# Reading an antibody's interface with a bromodomain

The starting design is an antibody Fv that meets its target, a bromo domain-containing protein from Soboliphyme baturini, mainly through CDR-H1 and CDR-H3.

Target: MVVRPRTEFLLNVVDSLAKKDDLNVFAQPVLEQEVPGYHRIIKKPIDLAAMREKILNFECRSLVSLEQDFMLMISNCLKFNRKNPYYYKYGLRMKEEVGLFC

Starting design: VH: QVQLQESGPGLVKPSETLSLTCTVSGGSSYLIMNIWGWIRQPPGKGLEWIGSISGGGSTNYNPSLKSRVTISVDTSKNQFSLKMNSMTAADTAVYYCARLLYSNDSDNPGVPDTFILYWGQGTLVTVSS VL: QSALTQPPSVSGAPGQRVAISCTGSSANIGDESEVHWYQQLPRTAPKLLIYGNKYRPSGVPDRFSGSQSGTSASLVITGLQPEDEADYFCQSFDISLNANVFGTGTKVTVL

Co-folded model of the target and the binder:
Amino acid sequence: MVVRPRTEFLLNVVDSLAKKDDLNVFAQPVLEQEVPGYHRIIKKPIDLAAMREKILNFECRSLVSLEQDFMLMISNCLKFNRKNPYYYKYGLRMKEEVGLFC
Amino acid sequence: QVQLQESGPGLVKPSETLSLTCTVSGGSSYLIMNIWGWIRQPPGKGLEWIGSISGGGSTNYNPSLKSRVTISVDTSKNQFSLKMNSMTAADTAVYYCARLLYSNDSDNPGVPDTFILYWGQGTLVTVSS
Amino acid sequence: QSALTQPPSVSGAPGQRVAISCTGSSANIGDESEVHWYQQLPRTAPKLLIYGNKYRPSGVPDRFSGSQSGTSASLVITGLQPEDEADYFCQSFDISLNANVFGTGTKVTVL
């Protein structure tokens, strides 16, 4: 079980952002049963666990590609929570954190 | 699967304060707004909104009860609570705790329209001398 | 008195269609306030049946449907089953009160 240096680097970037996700809002996929209507509103769902899988499967091989997934993840949060000031502000903070890594 | 369980005394004397706690277990705290609410139902009668508290601590109360009601959250214990002062016989009811979500089908940021996704099992509170 | 008015009861035979109205005002049913519906089986807590005027959460049979027009909403049950015998409540947000309001409740009886 040898992890390539680029794979390890990208996984470390995901883990660093996950540490900023205090409420685990992005940790796992959103389940429709727990949040009715989510997949009607959000057409391209993405979360930190899915990003780790893409890195491990060599479907995500660059920081640029990873940044695009982070920005999609945050955009989904802002769209879904536009009526929820608390989570909207949380999404804006996470957007700033992504900017610092990139 | 989210589960909600009410706890507190089943009997309260007139003029005293009702204190109920709801313990939240299971489920996930994803992208959703954590809105926690209380509803009551007098025996054999309809449902009455009491109020709610959001993840940022913002509260919404039924105007007819607002002077007597406090809803609070303790995130360290995964609990939220209801206190209702000056109880009378008219306050005898089954009290439900609840998890609410915003209704999110339009891009209009208008009215904070919510629905109740999960209800607790309810606890009967009797106000009797 | 009540912000949302429902008929006290409706009845139907198994297999029939029943409809439950929820009548409000521009303050609580309309462009900005969607209607949600709950089923309360005997001696149980209410359960979400319809949200956002017309959407069924997972597990609710498609014989339940909701609609909204003007300042009124309707819950329709087709193919009525004995297990549908319950109380049904509508709910919306009232802009004037700045609070959620429930309908007066409707008992559905299966004959």

Numbering is sequential along each chain; binder residues carry VH or VL, and all others are the target's. Every structure here is predicted, and each binding outcome is computed from those models rather than measured.

In CDR-H1, VH Y30 rests on V30, and VH M33 on N84 and Y87. In CDR-H3, VH N104 lies against F80, while VH D105 and VH D107 form salt bridges with R40 and R82, respectively. VL Y51 and VL Y55 also meet R40.

## CDR-H1 and the target's loops

What happens with VH Y30I, VH L31P and VL Y55E? The combination is predicted to be harmful. The original tyrosines lean on V30 and R40, but the variant cannot be placed reliably, so its contacts offer no explanation.

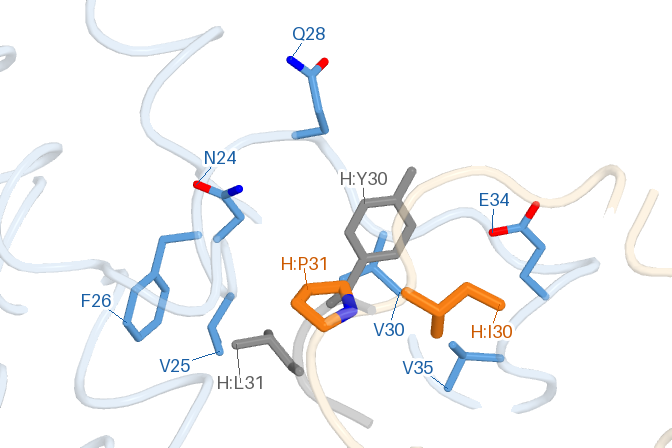
VH Y30I and VH L31P near target V30 and E34, with old side chains gray, new ones orange and target residues blue. Only one of the repeated predictions is pictured each time, with dashes for its possible hydrogen bonds; only those that persist from model to model count as bonds in the text.

How do VH Y30R, VH G56I and VH R99K fare? They are predicted to be harmful. VH R30 trades V30 for N24, VH I56 in CDR-H2 reaches Y86, and VH position 99 still only grazes E34. These contacts do not clearly explain the decline.

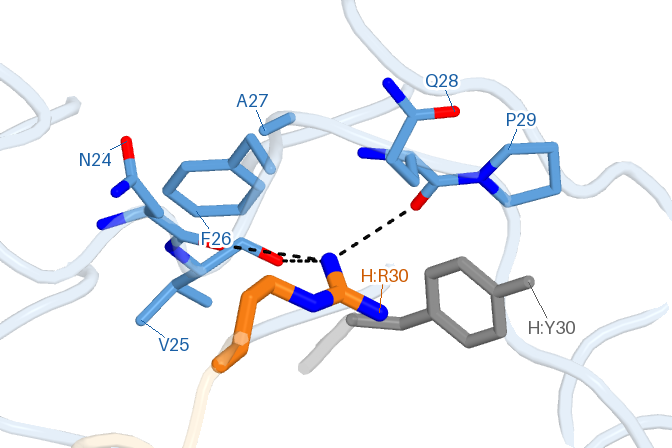
VH Y30R near target N24 and Q28, with the old binder laid onto the new pose.

What about VH Y30N, VH L31S and VH S103D? This step is predicted to be harmless but brings no gain, so the start remains the baseline. VH N30 exchanges packing on V30 for a hydrogen bond to the Q28 backbone, perhaps an even trade, and VH D103 keeps the main-chain bond to K83.

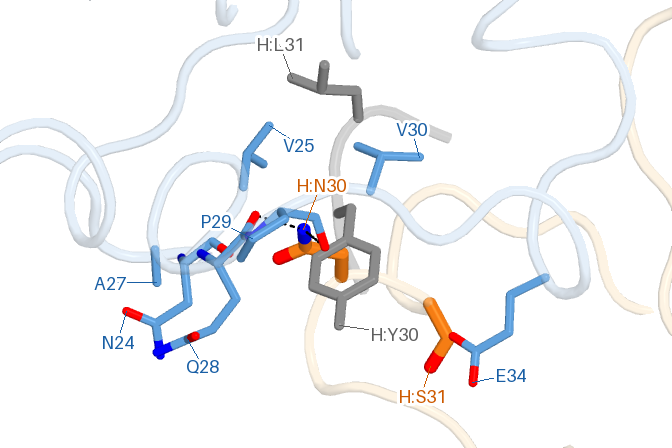
VH Y30N and VH L31S near target Q28 and V30.

## The surface from F80 to Y87

What follows from VH N104P with VL N98D? The pair is predicted to be helpful and becomes the baseline. VH P104 loses asparagine's hydrogen bond to the F80 backbone, but still lies against F80, keeps its main-chain bond to R82 and adds G37. Its ring may fit this surface while stiffening CDR-H3. VL position 98 makes no steady contact before or after, though its contribution cannot be excluded.

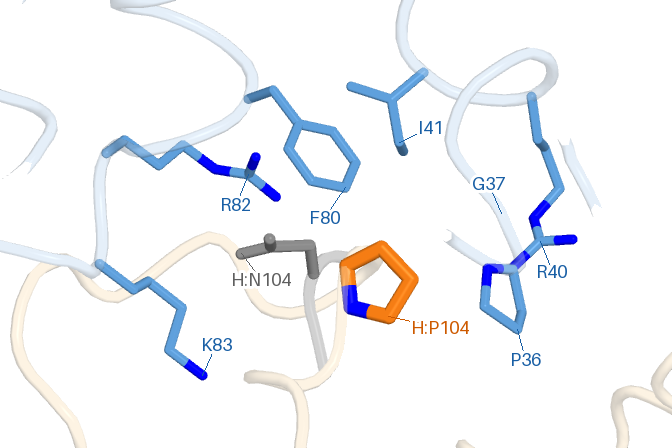
VH N104P beside target G37, F80 and R82.

What do VH G27N, VH S29R and VH M33L do? Together they are predicted to be helpful, and all carry forward. Where serine touched only N24, the longer VH R29 also reaches Q28 and donates hydrogen bonds to the V25 and P29 backbones. VH L33 retains Y87 and adds a main-chain bond to N84, while VH I32 settles against Y86 and Y87. Broader CDR-H1 contact plausibly explains the gain.

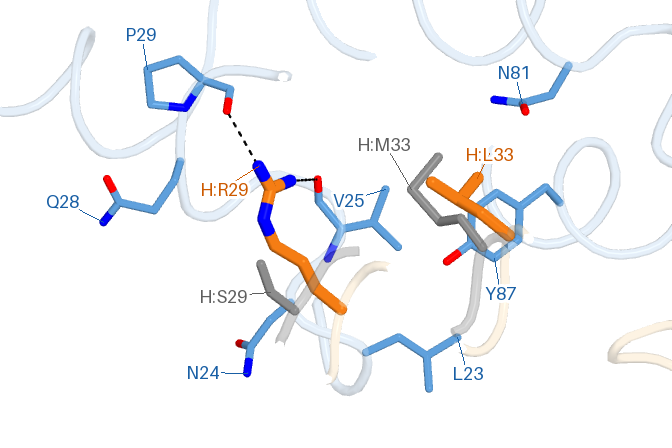
VH S29R and VH M33L near target N24, V25, P29 and Y87.

## Around P36 and L23

How does the baseline respond to VH G56I, VH L101Q and VH S106N? The set is predicted to be harmless, with no advantage, and is left behind. VH Q101 turns a glancing contact into a hydrogen bond to the P36 backbone, VH I56 meets Y86, and VH N106 preserves the main-chain bond to K83. CDR-H1 loses contacts with E34 and Y87, possibly offsetting the additions.

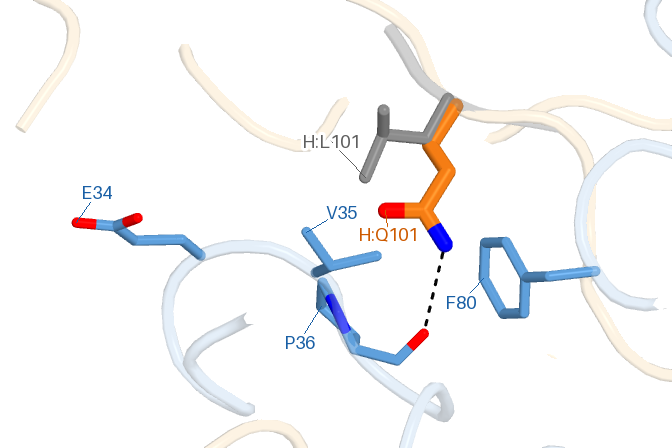
VH L101Q beside target E34, V35 and P36.

And if VH S106N comes with VH N27G and VH Y30P? This grouping is predicted to be helpful and sets a new baseline. VH Y30, by now against E34 and V35, gives way to a proline on L23, a nonpolar pairing that may also shape the loop. The other substitutions leave their own contacts unchanged, although nothing isolates the proline's effect.

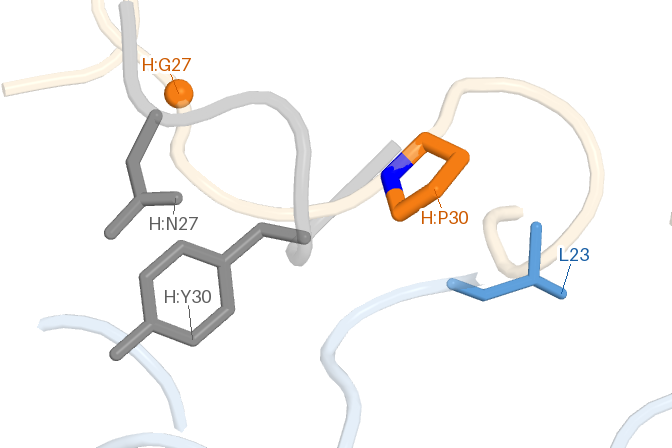
VH Y30P and VH N27G with target L23, the old binder laid onto the new pose.

What comes of pairing VH L101Q with VH L117P? The result is predicted to be helpful, so both stay. VH Q101 replaces packing on P36 with a bond to its backbone. VH P117 keeps P36 but releases E34, while VH R99 and VH Y118 gain bonds to the E34 and Q33 backbones, respectively. Since the glutamine also appeared in a neutral step, any benefit from it may depend on its neighbours.

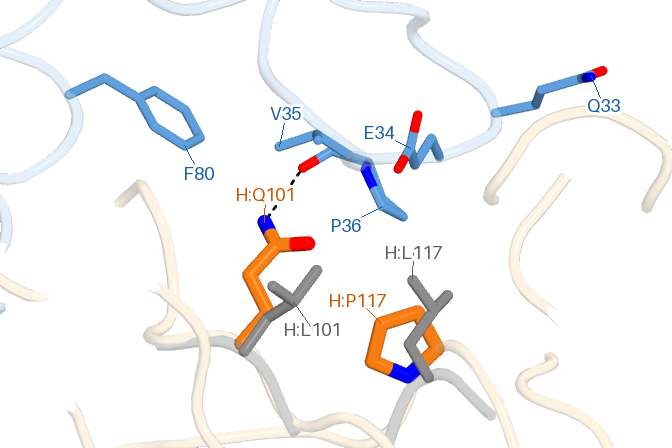
VH L101Q and VH L117P along target Q33, E34 and P36.

## Between the E34 loop and the target's tyrosines

Where do VH P30N, VH L33M and VH Q101L lead? They are predicted to be very harmful. VH N30 leaves L23, VH M33 shifts from L23, Y86 and Y87 to F80 and N81, and VH L101 touches V35 but cannot make glutamine's hydrogen bond. Both nonpolar and polar losses may matter.

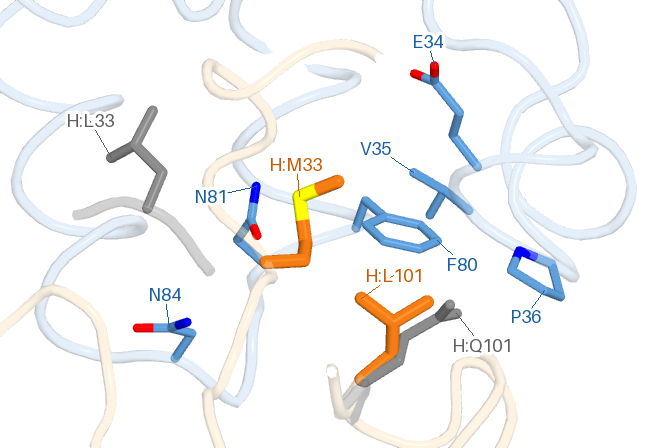
VH L33M and VH Q101L near target V35, F80 and N81, with the old binder laid onto the new pose.

What is the effect of VH I32V, VH R99S and VH F115Y? This step is predicted to be strongly harmful. VH V32 adds L23, but the short VH S99 loses the E34 backbone, and VH Y115 swaps packing on P36 for a bond to its backbone. New hydrogen bonds apparently need not repay what is lost.

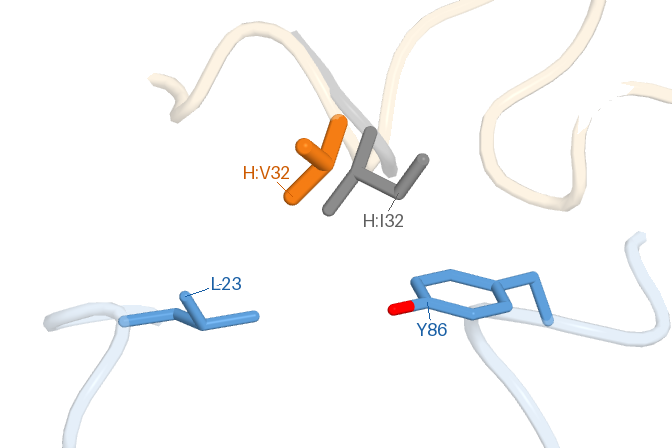
VH I32V beside target L23 and Y86.

How do VH R29S and VH Q101I compare with the baseline? The pair is predicted to be very harmful. VH S29 bonds to E34 but gives up the arginine's current packing on V35 and Y87. VH I101 touches V35 instead of bonding to P36. Neighbouring CDR-H1 contacts with L23 and Y86 also vanish, suggesting a wider disturbance.

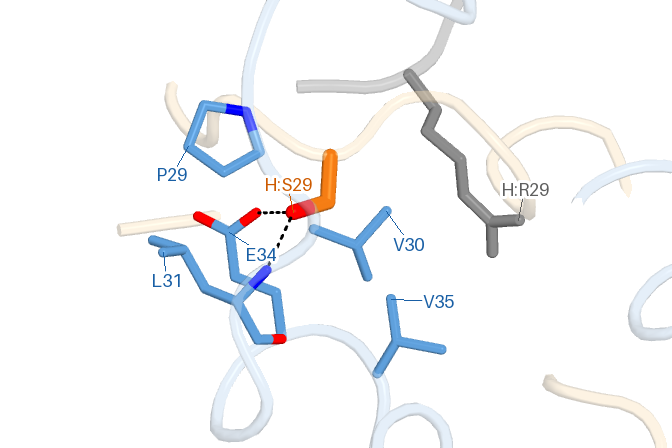
VH R29S near target E34 and V35, with the old binder laid onto the new pose.

What if the substitutions are VH R29P, VH N106S and VH N108D? These are predicted to be harmful. VH P29 holds Y87 but loses V35. VH S106 retains its main-chain bond to K83, whereas VH D108 loses its own and only brushes that lysine, despite their opposite charges.

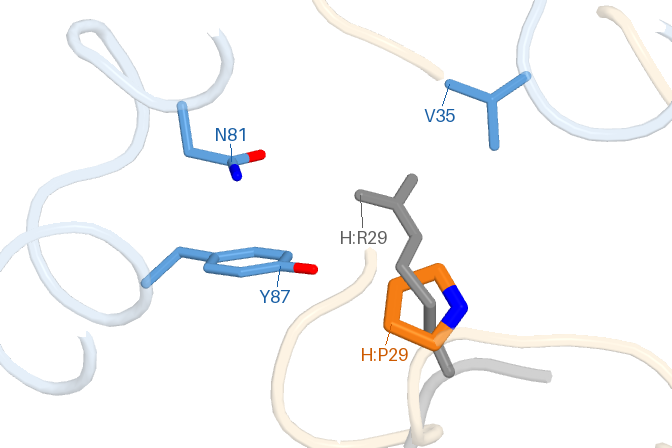
VH R29P near target V35 and Y87.

## Nonpolar contacts on the helices

What results from VH I32N, VH P104I and VH F115D? The combination is predicted to be severely harmful. Polar groups replace side chains that covered Y86 and P36, and the proline against I41 and F80 disappears. Lost packing is a plausible cause, but the variant has no dependable pose to confirm it.

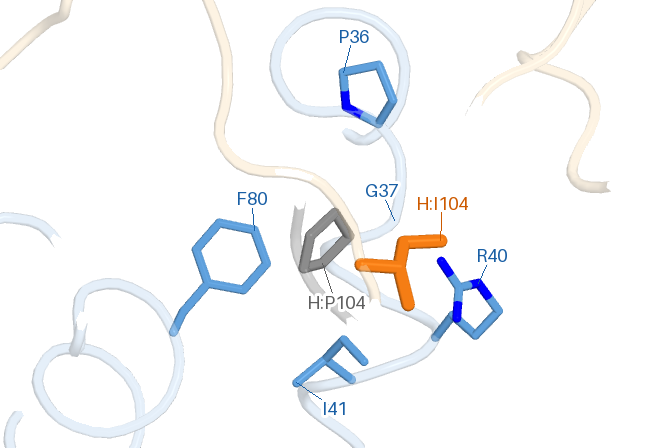
VH P104I near target I41 and F80, with the variant laid onto the earlier design's pose.

How does the design take VH L33A, VH P104A and VL S58Y? The change is predicted to be harmful. VH A33 retains only Y87, and VH A104 loses I41. VL Y58 now lies against Q33, seemingly too little to compensate for the smaller side chains.

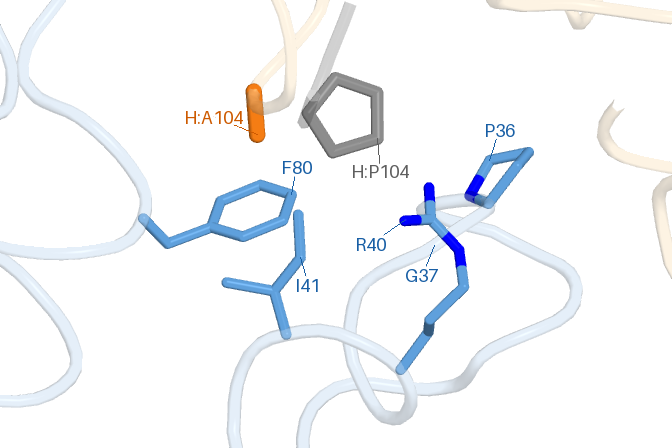
VH P104A beside target I41 and F80.

What happens with VH I32A and VH S103N? They are predicted to be harmless, and the baseline stands. VH A32 loses Y86, VH position 103 still has no steady partner, and VH R29 gains a main-chain bond to E34. The isoleucine's packing appears dispensable in this setting.

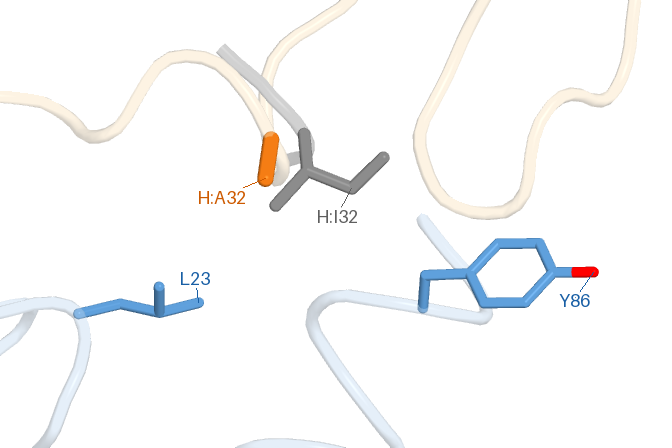
VH I32A near target L23 and Y86.

## The whole interface

The best design carries VH S29R, VH Y30P, VH M33L, VH L101Q, VH N104P, VH S106N, VH L117P and VL N98D. It is predicted to bind far better than the start, with a confidently modelled interface.

Final design: VH: QVQLQESGPGLVKPSETLSLTCTVSGGSRPLILNIWGWIRQPPGKGLEWIGSISGGGSTNYNPSLKSRVTISVDTSKNQFSLKMNSMTAADTAVYYCARLQYSPDNDNPGVPDTFIPYWGQGTLVTVSS VL: QSALTQPPSVSGAPGQRVAISCTGSSANIGDESEVHWYQQLPRTAPKLLIYGNKYRPSGVPDRFSGSQSGTSASLVITGLQPEDEADYFCQSFDISLDANVFGTGTKVTVL

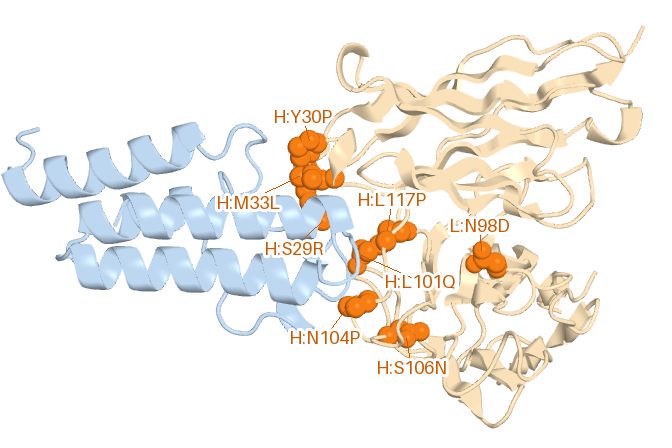
The final complex, with the target pale blue, the binder pale orange and side chains that differ from the start as orange spheres.

Because the substitutions come in groups, preferences at single positions remain inferences. In CDR-H1, the predictions favor a long side chain, VH R29, reaching V35 and Y87, with nonpolar VH P30 and VH L33 covering the patch formed by L23, Y86 and Y87.

Along the backbone from Q33 to P36, they favor hydrogen-bond donors with reach: VH R99, VH Q101 and VH Y118. Rings suit the nearby surface, with VH F115, VH P117 and VL Y51 on P36, VL Y55 on R40, and VH P104 against I41 and F80. The CDR-H3 main chain holds K83, while acidic VH D105 and VH D107 pair with R40 and R82, though no step varies those acids.

The predictions disfavor combinations that shorten VH R29, VH L33 or VH R99, make VH Q101 nonpolar again, or replace VH P104 or VH F115, even when fresh contacts appear elsewhere.